The starting design was a nanobody modelled against a mostly helical face of a DUF86 domain-containing protein from Sulfolobaceae, with all three CDR loops in contact. All structures and binding effects described here were computed, not measured.

Target sequence: MVFWDNYRLVELGTKVSLEEFINNKELKEKVKRGIRGLYEDVINEVERCIGKRDEEAIWDLAKSGKISPNNIQEFLDIISMAKNIDKIDDIILYGMLVRIMEDLEELYINLKC

Starting nanobody: EVQLVESGGGVVQPGGSLRLSCAASGFRFRRYVMSWVRQAPGKGPEWVSSIFPHGGSTLYADSVKGRFTISRDNSKNTLYLQMNSLRPEDTALYYCAKEKPLSFLDYDYSSQGTLVTVSS

In silico complex, binder last:
Amino acid sequence: MVFWDNYRLVELGTKVSLEEFINNKELKEKVKRGIRGLYEDVINEVERCIGKRDEEAIWDLAKSGKISPNNIQEFLDIISMAKNIDKIDDIILYGMLVRIMEDLEELYINLKC
Amino acid sequence: EVQLVESGGGVVQPGGSLRLSCAASGFRFRRYVMSWVRQAPGKGPEWVSSIFPHGGSTLYADSVKGRFTISRDNSKNTLYLQMNSLRPEDTALYYCAKEKPLSFLDYDYSSQGTLVTVSS
Repeated sequence: MVFWDNYRLVELGTKVSLEEFINNKELKEKVKRGIRGLYEDVINEVERCIGKRDEEAIWDLAKSGKISPNNIQEFLDIISMAKNIDKIDDIILYGMLVRIMEDLEELYINLKC
Repeated sequence: EVQLVESGGGVVQPGGSLRLSCAASGFRFRRYVMSWVRQAPGKGPEWVSSIFPHGGSTLYADSVKGRFTISRDNSKNTLYLQMNSLRPEDTALYYCAKEKPLSFLDYDYSSQGTLVTVSS
């Protein structure tokens, strides 16, 4: 419920052009709220399952085969972005929306504990 | 490993057309902003165009607007640049690039480049 509600908030940003995204403060706030919620939902579940969170957890998840070693940097980038969400330039944020959504969904679905 | 392999360069007359392709592997192509960059002899790199993974969003340098079209085929992990109405000043090494994380118009991987020569 909560995860997919947050996912749909972020998805709203993918359905408009860059210009529309930049010029719509309400939409940007919804998207940022969705990203914060997605991040917390996933990271809390990771911590529950393996006792670690954030960057340290990513390395352990790769060692256990939960994420591909080829994608480690991609997840580290998502963590860095989420921790600095209020400082991210709008163009950068817009360009990362699909990665944010799909990487966090992948981890959420594939985390089995 | 990330690999970007471009093709489609060559020699054309002014006013001609070329289509460049860039085959991507080693990363999840459809999720990334992708760009074309060119470098003319003796000059620094010049951004040409970018395409976002969603929203139908593309950006072009003023020097190429209306003449060049960036596109992508996510099923083939391939980036394209259709270049029309080519001019001698478009002569350059053209390469495709993947955006550096948490940045825009800054690149962490690029192809080797394909030479486009526009001359009579």

In sequential numbering along each chain, CDR1 set Arg28, Arg30, Arg31 and Tyr32 against an acidic patch of target Glu74, Glu102, Asp103 and Glu106. CDR2 gathered Phe52, His54 and Ser57 around target Tyr94, while CDR3 rested on target Asp77, Met81, Ile91 and Met96. Each variant was made from the best design so far, the current lead, and compared with it.

The first edit, H54Q, replaced a histidine that lay against target Thr14, Tyr94, Leu97 and Val98 and hydrogen-bonded to the Tyr94 backbone. It was computed to be about neutral and was not kept. Glutamine preserved that bond and the packing apart from Leu97, suggesting that the ring was dispensable.

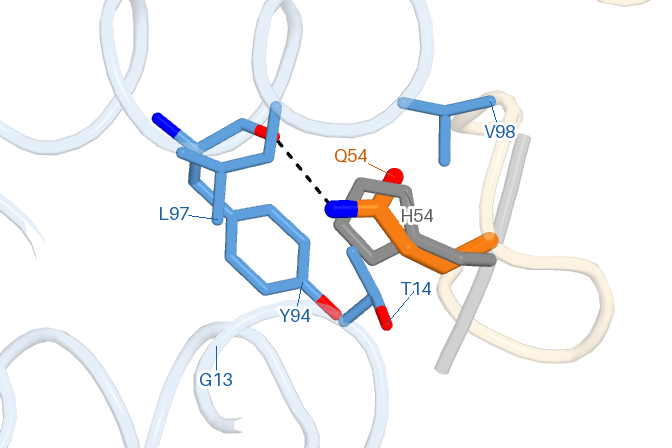
H54Q, with the old side chain in gray, the new one in orange, and target residues including Thr14, Tyr94 and Val98 in blue. In every panel, a dashed line is a polar contact in that particular model; a bond that most other predictions lack is treated as absent in the text.

R30N and R31D together replaced arginines that formed salt bridges with target Glu102 and, for Arg31, Asp103. The calculation strongly disfavored this variant. Neither new residue held a steady contact, and the nanobody shifted. Trading two positive charges for a negative one probably suited the acidic patch poorly, though the edits were not tested separately.

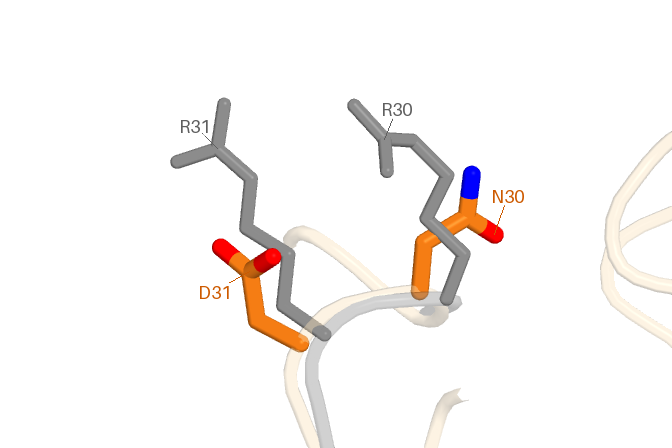
R30N and R31D, with the old binder laid onto the new pose.

Y32E was paired with F52L. Binder Tyr32 had hydrogen-bonded to target Glu74 and leaned on Arg99, while Phe52 covered target Leu18, Ile91, Tyr94 and Gly95. The pair was far inferior by the score, and the nanobody could not be placed reliably. Repulsion from Glu74 and reduced hydrophobic coverage were plausible causes, but there were no dependable contacts to check.

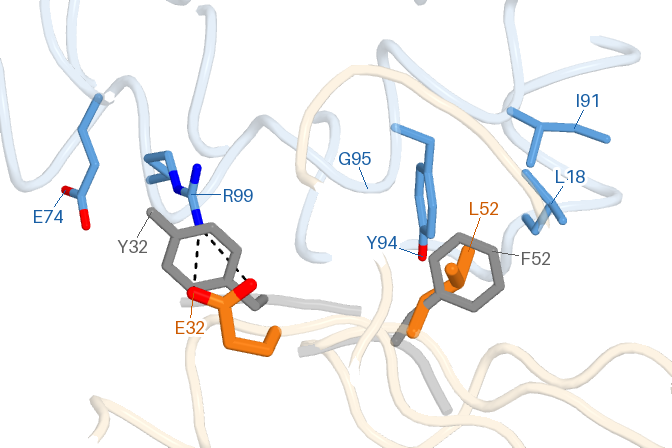
Y32E and F52L with target Leu18, Glu74, Tyr94 and Arg99.

S57R changed a serine that hydrogen-bonded to target Tyr94 and the Leu18 backbone. It was predicted to impair binding. Arginine kept a bond to Tyr94 but reached toward target Val16 and Ser17 in place of Leu18, and binder His54 lost its bond to the Tyr94 backbone. The long side chain may have fitted this edge less neatly.

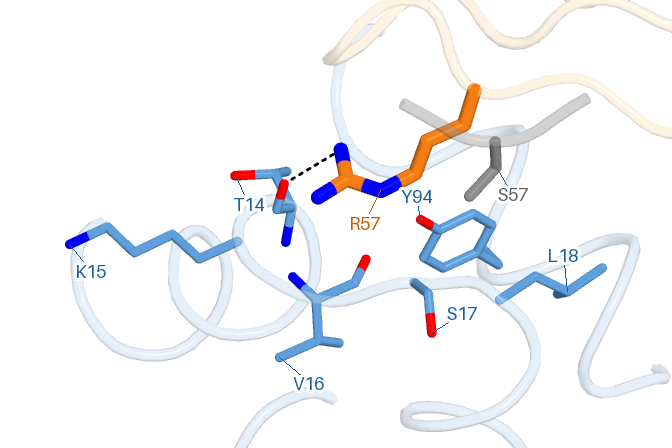
S57R beside target Val16, Ser17, Leu18 and Tyr94.

R28T exchanged the arginine that bridged to target Glu74, Asp103 and Glu106. The result was computed to be unfavorable. Threonine made no lasting contact, presumably because it had neither the reach nor the charge to engage those carboxylates.

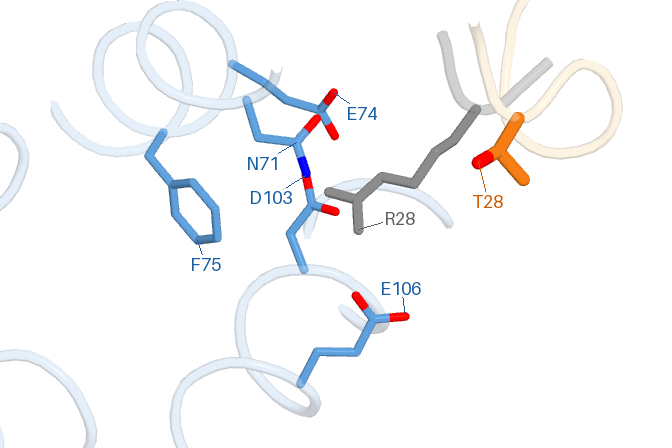
R28T with target Glu74, Asp103 and Glu106.

P53N altered a CDR2 proline that only grazed target Gly95. The calculation disfavored it. Asparagine merely brushed target Gly95 and Val98, so the contacts offered little explanation. Proline may have helped by restraining the loop.

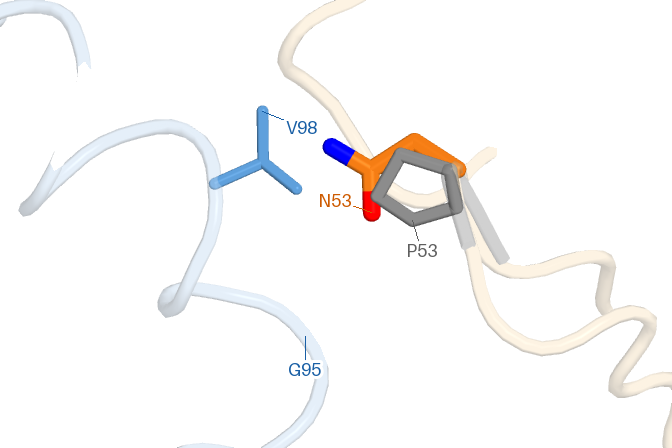
P53N near target Gly95 and Val98.

G55D came with L105G. Binder Gly55 had skimmed target Thr14, Val16, Ser17 and Tyr94, while Leu105 in CDR3 had no regular partner. This variant was inferior by the score. Asp55 hydrogen-bonded to target Tyr94, but binder His54 and Ser57 lost their hydrogen bonds. Either that disruption or a more flexible CDR3 could have been responsible.

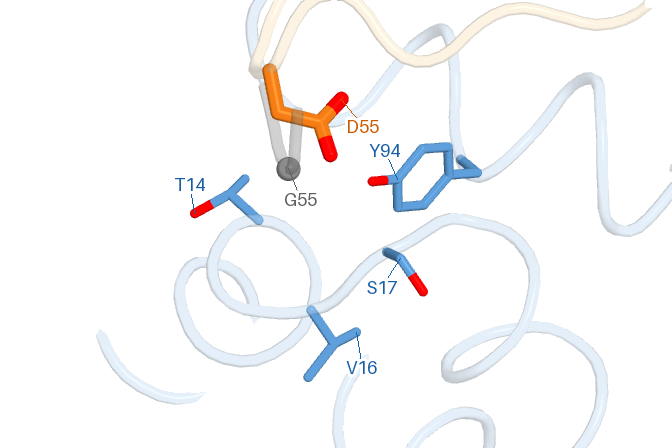
G55D with target Thr14, Val16, Ser17 and Tyr94.

S57G removed the serine side chain that sat by target Leu18 and Tyr94. Binding was predicted to suffer. Glycine made no stable contact, which, alongside the arginine result, suggested that a small hydroxyl-bearing residue suited this spot.

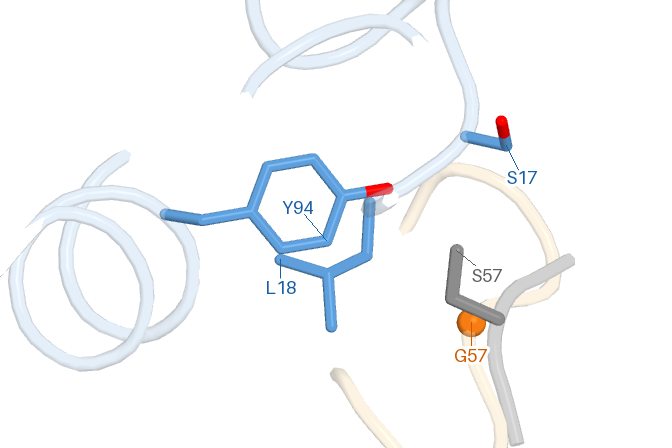
S57G beside target Ser17, Leu18 and Tyr94.

V33T and S57R were then combined, changing a valine that rested on target Gly95 and the serine bonded to target Leu18 and Tyr94. The combination was computed to be unfavorable. Thr33 scarcely reached Gly95, and binder Phe52 lost target Ile91. Arg57 bonded to the backbone of target Thr14, Lys15 and Val16, so additional hydrogen bonds did not guarantee a gain.

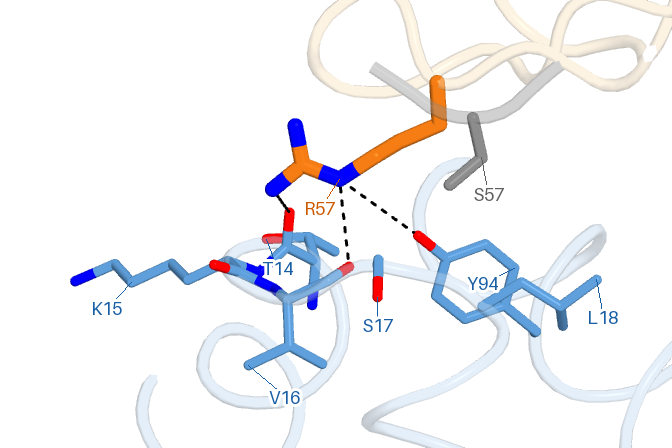
S57R with target Thr14, Lys15, Val16 and Tyr94.

G55N and K100R changed the glycine lying loosely by target Val16 and a CDR3 lysine with no persistent contact. The calculation favored this variant, and it became the current lead. Asn55 hydrogen-bonded to the Val16 backbone, Arg100 packed against target Ile91, and binder Glu99 gained a salt bridge to target Arg99. These gains apparently outweighed the loss of the Ser57 bond to target Leu18 and some CDR3 packing, although neither edit could be credited alone.

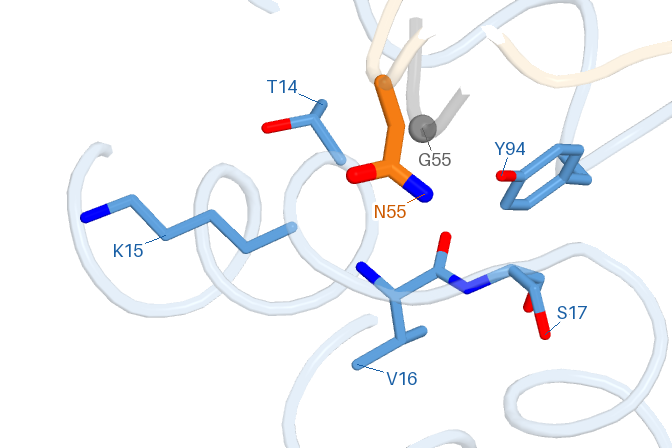
G55N alongside target Thr14, Val16 and Tyr94.

V33T was next made by itself, again replacing the valine against target Gly95. It was predicted to improve binding and was carried forward. Threonine is about the size of valine but carries a hydroxyl, and its new hydrogen bond to the Gly95 backbone was the likely benefit. Its earlier showing may have reflected the accompanying S57R or the different background.

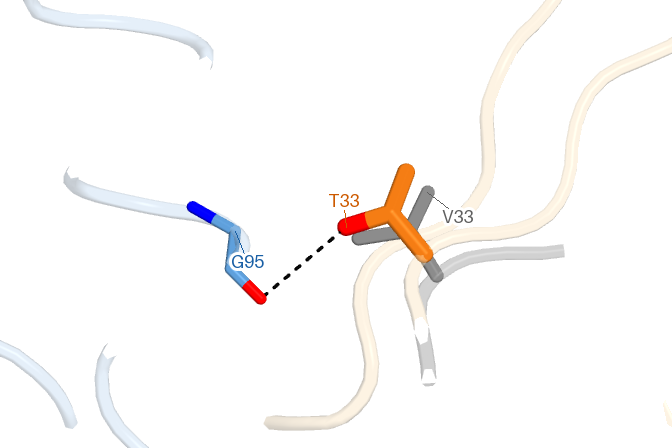
V33T next to target Gly95.

R31Y replaced an arginine that by now formed salt bridges with target Glu74, Glu102, Asp103 and Glu106. The variant was far inferior by the score. Tyrosine still lay against target Arg99 and Glu102 but made no salt bridges, a good indication that packing could not substitute for positive charge here.

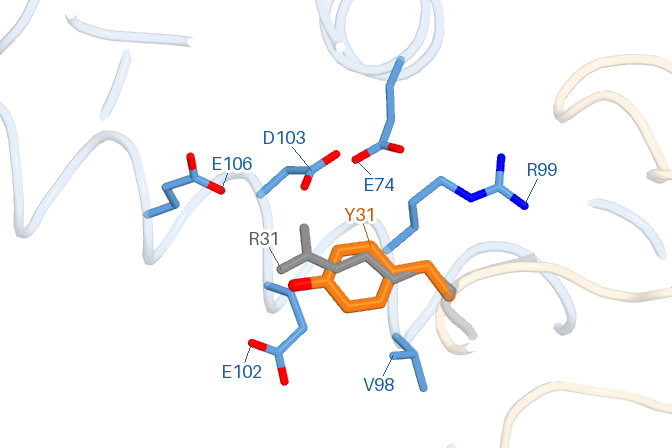
R31Y with target Glu74, Arg99, Glu102, Asp103 and Glu106.

R28T and N55G changed both the arginine spanning target Glu74, Asp103 and Glu106 and the asparagine bonded to target Val16. Together they were computed to be highly unfavorable. Thr28 held no contact, Gly55 made only glancing ones, and binder Arg31 lost its bridge to Glu74. Loosening separate parts of the interface at once probably explained the size of the drop.

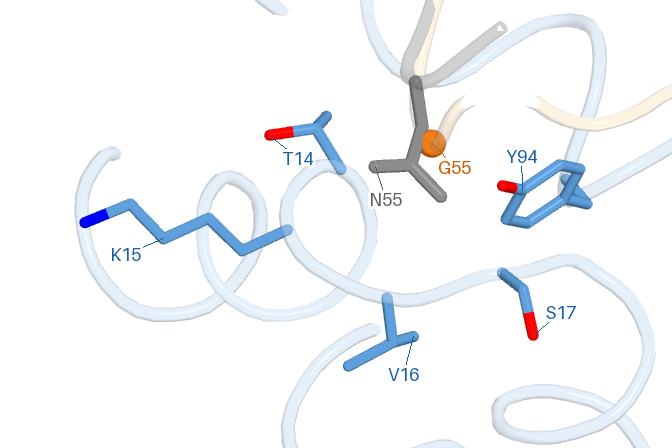
N55G near target Thr14, Val16, Ser17 and Tyr94.

R31K and H54Q replaced the arginine in the acidic patch and the histidine against target Thr14, Tyr94 and Val98. This variant was superior by the score and became the current lead. Lys31 kept salt bridges to target Glu102 and Asp103 and added packing on Val98. Gln54 preserved the histidine's contacts, and binder Asn55 gained a bond to the target Thr14 backbone. The earlier neutrality of H54Q hinted at a role for lysine, but that comparison came from another background.

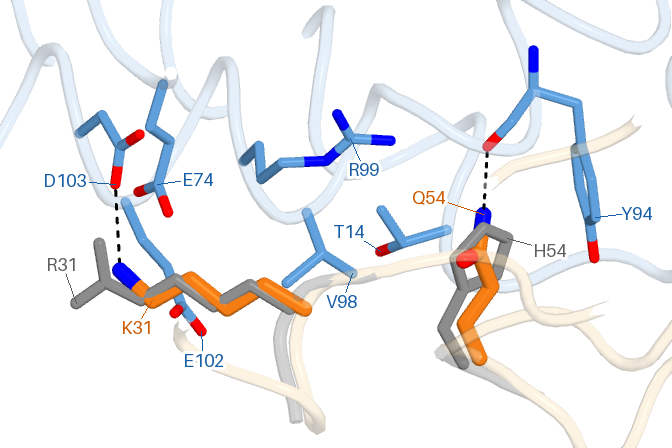
R31K and H54Q with target Thr14, Tyr94, Val98, Glu102 and Asp103.

Q54H and N55G restored the starting residues where glutamine bonded to the backbone of target Tyr94, and asparagine to that of Thr14 and Val16. The calculation disfavored the reversion. Histidine matched the glutamine's contacts, whereas glycine gave up the backbone bonds, making position 55 the likelier cause.

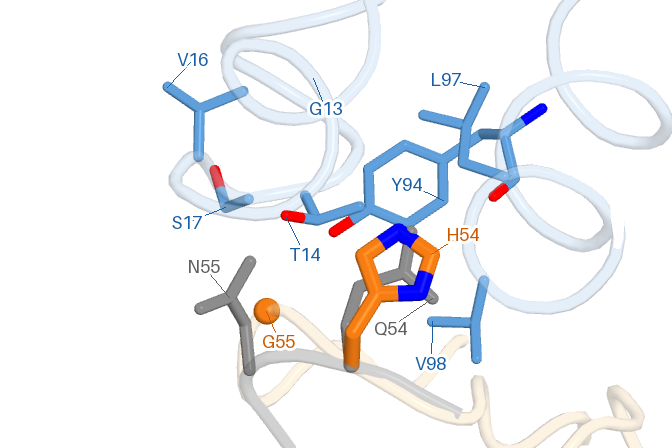
Q54H and N55G beside target Thr14, Val16, Tyr94 and Val98.

Y32N and R100L changed the tyrosine contacting target Glu74 and Arg99 and the arginine lying on target Ile91. The pair was predicted to impair binding. Asn32 hydrogen-bonded to target Arg99 but no longer engaged Glu74, while Leu100 packed against target Ile91 and Ile92. Losing the aromatic ring may have mattered, as may losing a positive charge.

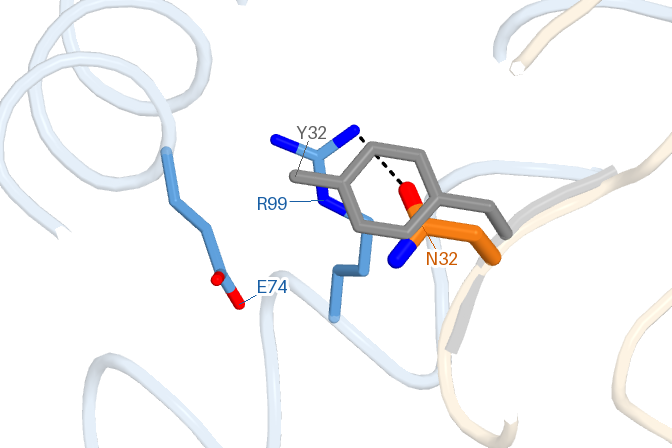
Y32N with target Glu74 and Arg99.

F52W and Q54N enlarged the ring covering target Leu18, Ile91, Tyr94 and Gly95 and shortened the amide bonded to the Tyr94 backbone. The outcome was computed to be unfavorable. Asn54 retained similar contacts, but Trp52 lost Gly95 and binder Asn55 lost its bond to target Thr14. The size changes perhaps altered how CDR2 was seated.

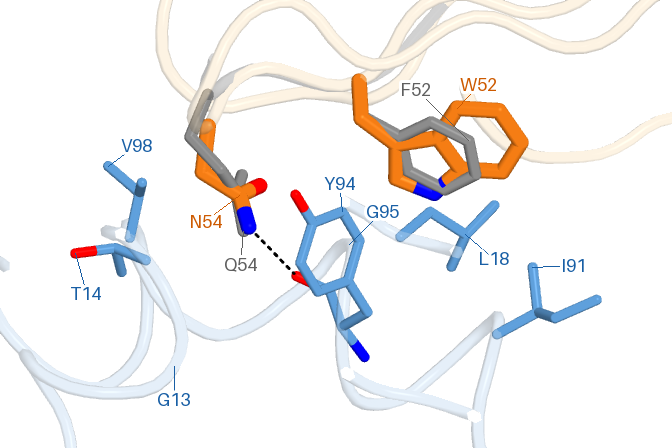
F52W and Q54N among target Thr14, Leu18, Ile91, Tyr94 and Gly95.

R30K and S57Y replaced the arginine paired with target Glu102 and the serine bonded to target Tyr94. The calculation heavily disfavored them. Lys30 did not sustain the salt bridge. Tyr57 lay on target Val16 and Ser17 rather than Tyr94, and binder Asn55 lost its bond to Val16. Lysine's shorter reach and crowding by tyrosine could both have contributed.

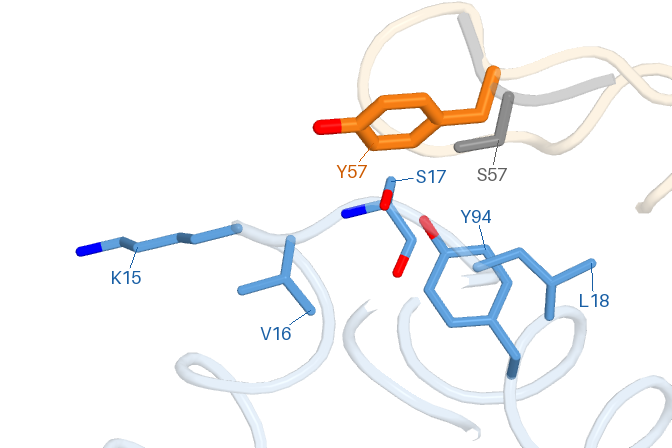
S57Y with target Val16, Ser17 and Tyr94.

T33I changed a threonine that, in the current lead, only lightly touched target Gly95 and Arg99. It was inferior by the score. Isoleucine added packing against target Ile92 and Gly95, so the contacts did not readily explain the result. A small polar residue may simply have been easier to accommodate.

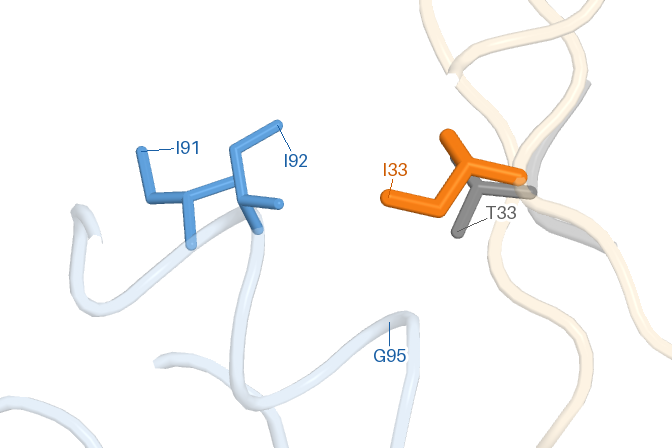
T33I beside target Ile91, Ile92 and Gly95.

The best design overall therefore carried R31K, V33T, H54Q, G55N and K100R. It was far superior to the start by the score, and its interface was predicted with confidence.

Final nanobody: EVQLVESGGGVVQPGGSLRLSCAASGFRFRKYTMSWVRQAPGKGPEWVSSIFPQNGSTLYADSVKGRFTISRDNSKNTLYLQMNSLRPEDTALYYCAKERPLSFLDYDYSSQGTLVTVSS

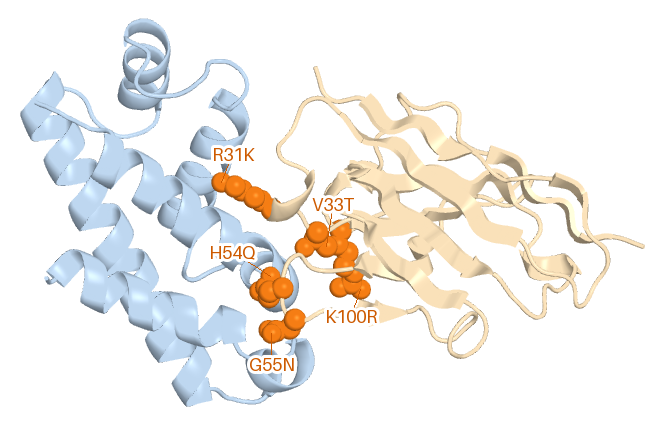
The final complex, with the target in pale blue, the binder in pale orange and the side chains that differ from the start as orange spheres.

For this target, the predictions favored a positively charged CDR1 facing target Glu74, Glu102, Asp103 and Glu106. That meant arginine at binder positions 28 and 30 and lysine or arginine at 31, with Tyr32 alongside and a small, polar threonine at 33. Around target Tyr94, they favored binder Phe52 for hydrophobic packing, Pro53, glutamine or histidine at 54, Asn55 to hydrogen-bond with the target backbone, and a compact Ser57. Binder Arg100 on target Ile91 belonged to the preferred set, although it was never tested alone. The changes to avoid, by the same predictions, were neutral or acidic replacements for the basic CDR1 residues, a return to glycine at 55, isoleucine at 33, and either a bulky side chain or none at 57.